# Antibody Fv variants against flagellar assembly factor FliW

Target, FliW from Carboxydothermus hydrogenoformans: MFILRLFSPAFGEIEADESQIFSFPEGLPGFSHLKKFLLIRHRDNSPFFFLIAIDEPEIYFILIEPSRLLADYHVELSCEQQGLLHLSEETPVLSLNIVRIPPEAKEMIINLKAPVVFNLQEKIARQIILDADYPVRYPIPLSKVKEKADAGTK

Starting Fv: VH: QVQLVQPGAEVKKPGTSVKLSCKASGGTFSDYAIHWVRQAPGQGLEWIGEIIPAYGEANYAQKFQGRATLTVDKSTSTAYMELSSLRSEDTAVYYCARQDMHWGSRQKLGMDVWGQGTLLTVSS VL: DIVMTQSPDSLAMSLGERVTLNCKASQSVNKYLSWYQQKPGQSPKLLIYDASMRATGVPDRFSGSGSATDFTLTISSVQAEDVADYHCQQYYKYPMTFGQGTKLEIK

The site on FliW includes the strands and loops from Ile98 to Ala114, together with Pro29–Phe31, Glu58–Phe61 and several residues between Gln127 and Pro139. Numbering is sequential along each chain and follows no antibody scheme.

All structures and effects on binding described here come from calculation, not from experiment. Each variant is built on and compared with the best design so far, called the template.

## Light-chain Tyr32→Ser

Tyr32→Ser, in CDR-L1, is predicted to weaken binding and is not retained. Neither the starting Fv nor this variant can be placed reliably on FliW, so contacts cannot explain the cost of removing the ring.

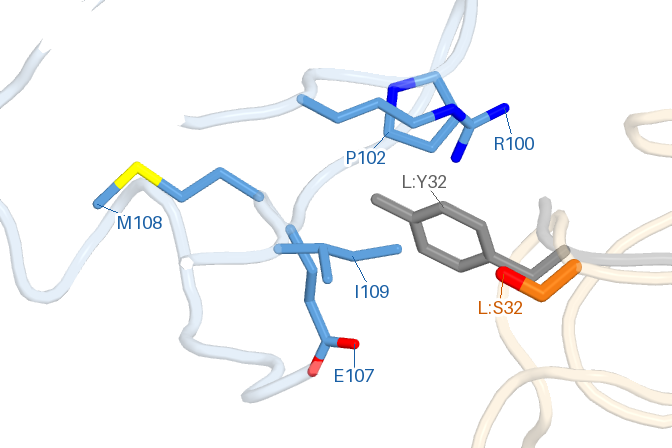
Light-chain Tyr32→Ser near FliW Pro102, Glu107 and Ile109, with the old side chain gray, the new one orange and target residues blue. Each close-up shows one of several predicted models, with close polar atoms joined by dashes; the text counts only contacts that most of the models share.

## Heavy-chain Gln99→Leu

Gln99→Leu, in CDR-H3, leaves predicted binding essentially unchanged, and the template stays. The binding mode remains uncertain with either the amide or the hydrophobic side chain.

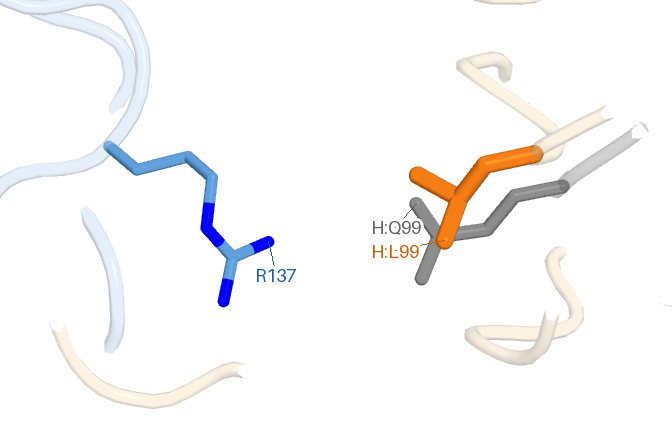
Heavy-chain Gln99→Leu, shown with FliW Arg137.

## Heavy-chain Gln99→Glu

Gln99→Glu is predicted to strengthen binding greatly, and this variant becomes the template. The previously uncertain complex now has a defined arrangement, in which heavy-chain Glu99 forms a salt bridge with FliW Arg137. Glutamate is close to glutamine in size and shape, so the gain probably comes from its negative charge, which leucine also lacks.

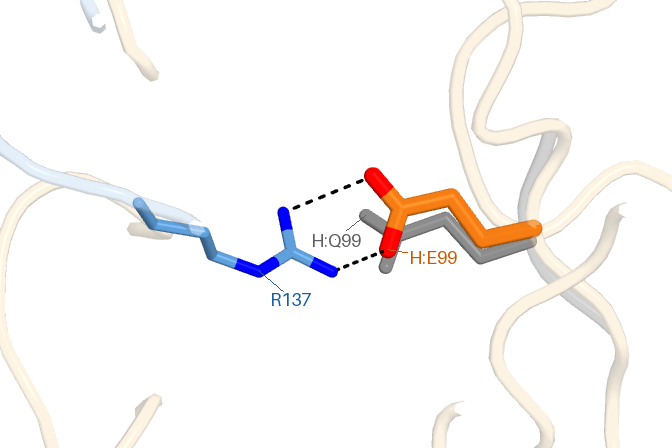
Heavy-chain Gln99→Glu, shown with FliW Arg137.

## Light-chain Asn30→Tyr

The calculation strongly disfavors Asn30→Tyr in CDR-L1, so asparagine stays. In the template, it lies against FliW Lys106 and Glu107 and hydrogen-bonds to the Lys106 backbone. The variant has no dependable placement, perhaps because a bulky ring cannot fit so close to the target's main chain.

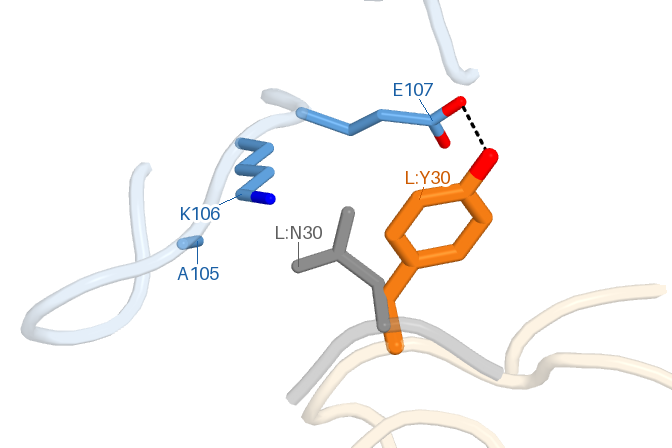
Light-chain Asn30→Tyr beside FliW Ala105, Lys106 and Glu107.

## Heavy-chain Leu109→Phe

Leu109→Phe, in CDR-H3, is computed to be neutral and is not carried forward. Both side chains rest against FliW Arg100. Elsewhere, light-chain Tyr32 gains packing against FliW Glu107, while heavy-chain Glu57 loses its hydrogen bond to the backbone of FliW Val136. These changes may offset each other.

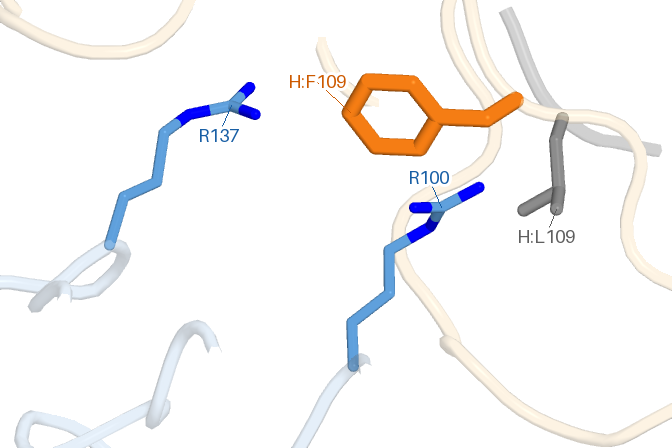
Heavy-chain Leu109→Phe with FliW Arg100 and Arg137.

## Heavy-chain Leu109→Trp

Leu109→Trp is computed to be favorable and enters the template. The partner is still FliW Arg100, and heavy-chain Trp103 loses its contact with FliW Arg137, so the contacts alone do not explain the gain. The large, electron-rich indole may offer arginine a better surface than leucine or phenylalanine does.

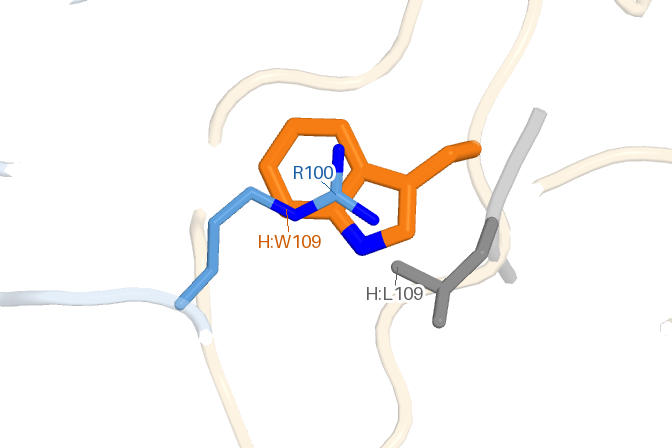
Heavy-chain Leu109→Trp beside FliW Arg100.

## Light-chain Tyr32→Arg

Tyr32→Arg is predicted to weaken binding severely and is dropped. The template's tyrosine lies against FliW Pro102 and Ile109 and hydrogen-bonds to the Glu107 backbone, whereas the arginine variant cannot be positioned with confidence. Together with the serine result, this suggests that the nonpolar patch suits an aromatic ring better than a small or charged side chain.

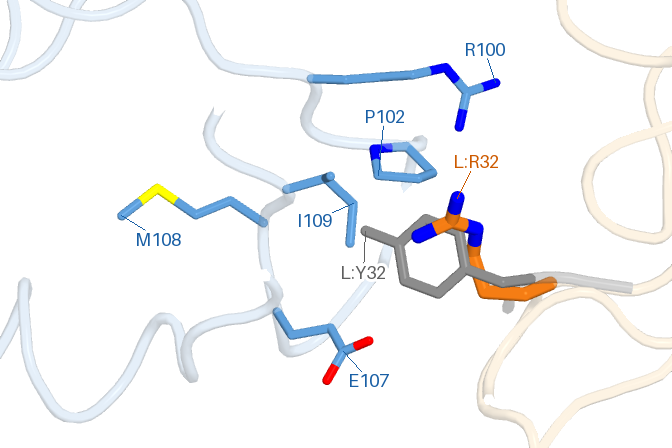
Light-chain Tyr32→Arg near FliW Pro102, Glu107 and Ile109.

## Light-chain Asn30→Arg

Asn30→Arg is computed to be highly unfavorable, leaving the template unchanged. Asparagine hydrogen-bonds to the backbone of FliW Lys106, but no reliable complex emerges with arginine. Since tyrosine fares similarly, excess size is a simpler explanation than charge alone.

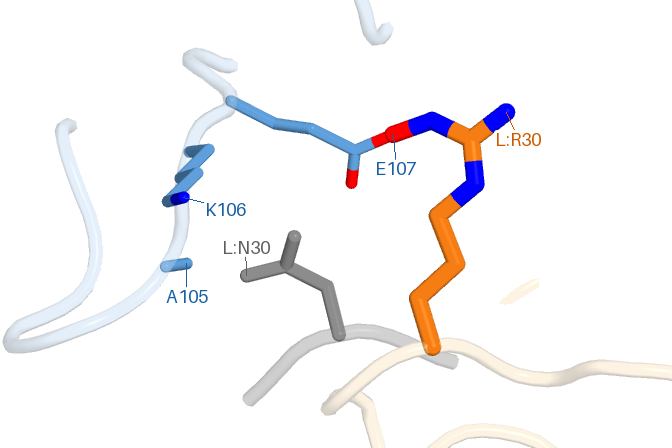
Light-chain Asn30→Arg beside FliW Ala105, Lys106 and Glu107.

## Heavy-chain Ala54→Met

Ala54→Met, in CDR-H2, is favored by the calculation and gives the new template. Alanine only grazes FliW Ile129, whereas methionine reaches Pro29, and its flexible nonpolar chain plausibly helps by covering the proline ring. Heavy-chain Trp103 also regains contact with FliW Arg137, while light-chain Tyr92 loses contact with FliW Pro139.

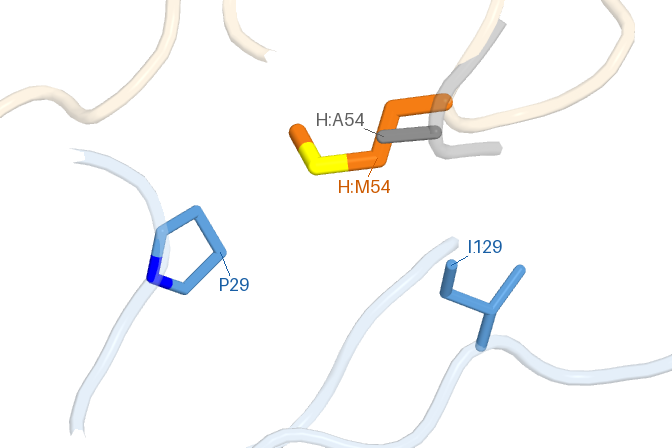
Heavy-chain Ala54→Met with FliW Pro29 and Ile129.

## Heavy-chain Tyr55→Leu + light-chain Met96→Lys

Tyr55→Leu + Met96→Lys, in CDR-H2 and CDR-L3 respectively, is predicted to weaken binding sharply, and neither mutation is kept. In the template, heavy-chain Tyr55 hydrogen-bonds to FliW Asn111 and nestles against Lys113, Ala114, Ile129 and Val136. Light-chain Met96 just brushes FliW Arg137.

The variant's binding mode is unresolved. Leucine lacks tyrosine's ring and hydroxyl, and lysine would bring positive charge near an arginine, so either mutation or both could be responsible.

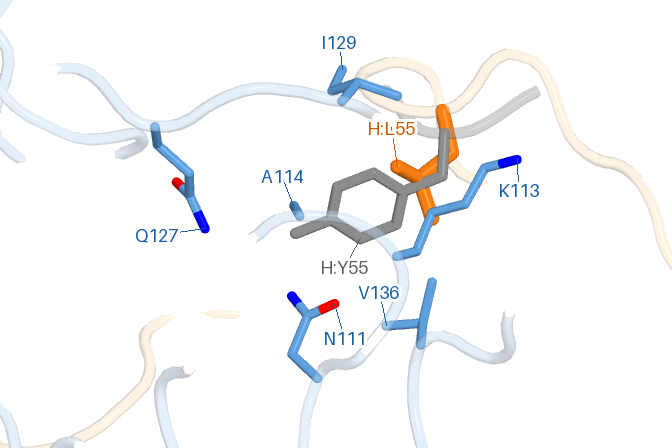
Heavy-chain Tyr55→Leu among FliW Asn111, Lys113, Ala114, Ile129 and Val136.

## Light-chain Lys31→Arg + Met96→Gln

Lys31→Arg + Met96→Gln makes little difference to predicted binding, so the template stands. In CDR-L1, lysine contacts FliW Ala105. Arginine keeps that contact, extends to Pro103 and Glu104, and hydrogen-bonds to the Pro103 backbone. Glutamine replaces methionine's marginal contact with FliW Arg137 with no persistent contact at all.

Light-chain Tyr32 and Tyr91 gain interactions with FliW Arg100, but heavy-chain Asp31 loses its hold on FliW Pro29 and Gly30. Gains in one region may be cancelled by losses in another.

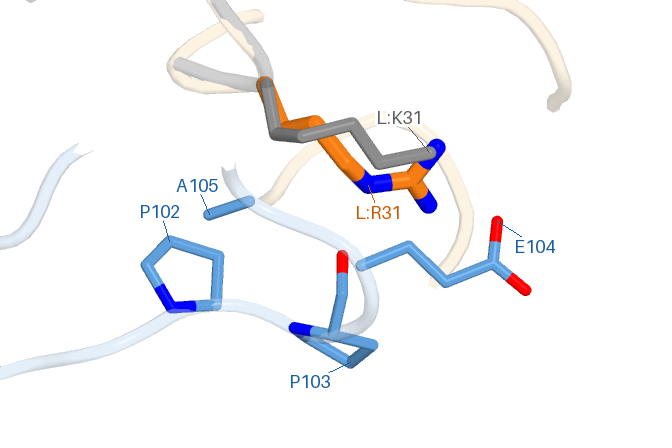
Light-chain Lys31→Arg along the FliW loop from Pro102 to Ala105.

## Light-chain Asn30→Asp + Met96→Trp

Asn30→Asp + Met96→Trp is predicted to strengthen binding, and both mutations join the template. Aspartate, similar in size to asparagine, preserves the hydrogen bonds to the backbone of FliW Lys106 and Glu107, while its packing shifts from Glu107 to Ala105 and Lys106. Tryptophan settles against FliW Arg137, which methionine scarcely reaches, possibly allowing a cation–π interaction. Neither mutation is tested alone, so their contributions cannot be separated.

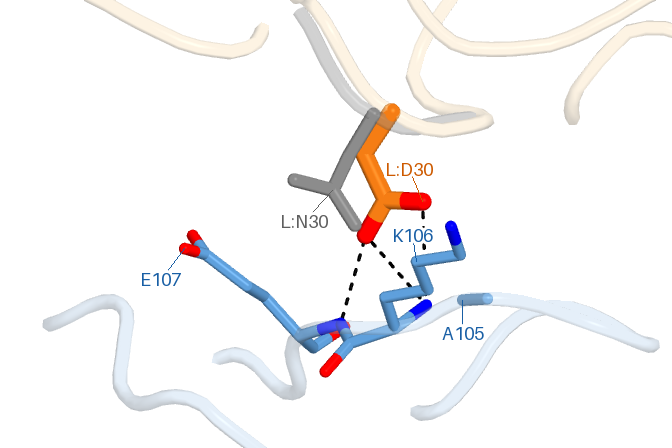
Light-chain Asn30→Asp beside FliW Ala105, Lys106 and Glu107.

## Heavy-chain Glu99→Tyr

Glu99→Tyr is slightly disfavored by the calculation, and glutamate is retained. Its salt bridge to FliW Arg137 gives way to a glancing contact, and heavy-chain Glu50 also loses its bridge to that arginine. Heavy-chain Asp31 and Tyr55 lose some packing, and light-chain Asp30 comes close to the like-charged FliW Glu107.

The penalty may be small because the more developed interface compensates: heavy-chain Trp103 adds contact with FliW Val136, and the light-chain Tyr91 backbone hydrogen-bonds to FliW Arg137.

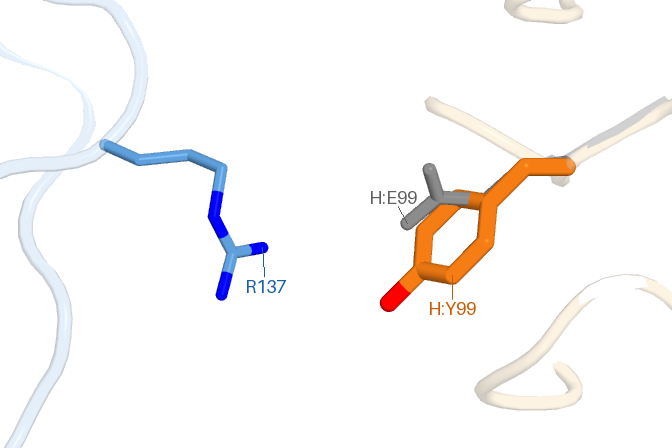
Heavy-chain Glu99→Tyr, shown with FliW Arg137.

## Heavy-chain Ser105→Phe

Predicted binding is about the same with Ser105→Phe in CDR-H3, and the mutation is not adopted. Serine rests on FliW Tyr60 and hydrogen-bonds to the backbone of Glu58 and Tyr60. Phenylalanine trades these interactions for packing against Glu58 and Ile59, while the main-chain hydrogen bond with Tyr60 persists.

Among other shifts, heavy-chain Arg106 loses contact with FliW Glu58 and Ile59, so the ring may simply take over its neighbor's role.

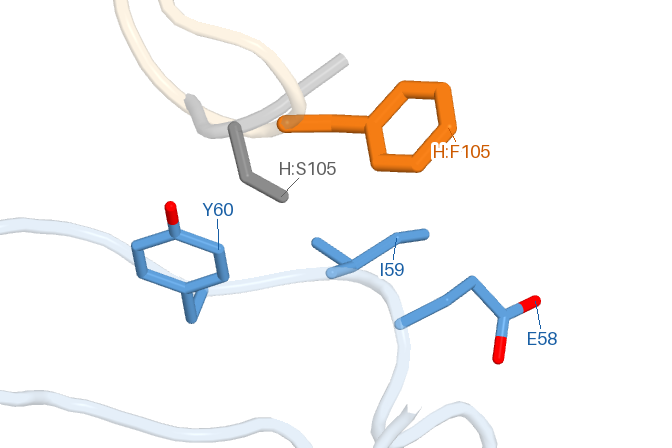
Heavy-chain Ser105→Phe near FliW Glu58, Ile59 and Tyr60.

## The final design and what FliW favors

The best design carries heavy-chain Ala54→Met + Gln99→Glu + Leu109→Trp and light-chain Asn30→Asp + Met96→Trp. The calculation favors it over the starting Fv by a wide margin and models its interface with confidence.

Final Fv: VH: QVQLVQPGAEVKKPGTSVKLSCKASGGTFSDYAIHWVRQAPGQGLEWIGEIIPMYGEANYAQKFQGRATLTVDKSTSTAYMELSSLRSEDTAVYYCAREDMHWGSRQKWGMDVWGQGTLLTVSS VL: DIVMTQSPDSLAMSLGERVTLNCKASQSVDKYLSWYQQKPGQSPKLLIYDASMRATGVPDRFSGSGSATDFTLTISSVQAEDVADYHCQQYYKYPWTFGQGTKLEIK

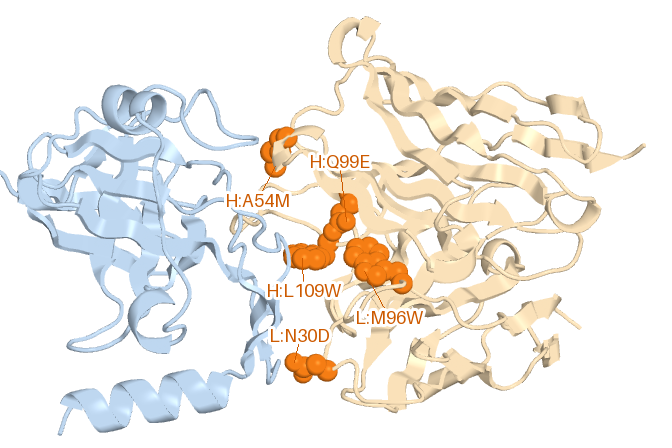
The final complex, with FliW pale blue, the Fv pale orange and side chains that differ from the start as orange spheres.

The predictions favor acidic and aromatic partners for FliW's arginines. Arg137 pairs with heavy-chain Glu50 and Glu99 and lies against heavy-chain Trp103 and light-chain Trp96. Arg100 pairs with light-chain Asp50 and meets heavy-chain position 109, where tryptophan is preferred to leucine or phenylalanine.

Nonpolar parts of the site are best served in these models by methionine at heavy-chain 54 and tyrosine at light-chain 32. Heavy-chain Tyr55 and Trp103 also pack broadly and appear worth keeping, although neither is mutated on its own. At light-chain 30, the predictions favor a compact asparagine or aspartate that can hydrogen-bond to the target backbone, whereas heavy-chain 105 accepts either serine or phenylalanine.

The calculations argue against bulky residues at light-chain 30, serine or arginine at light-chain 32, losing the acid at heavy-chain 99, and combining heavy-chain Leu55 with light-chain Lys96.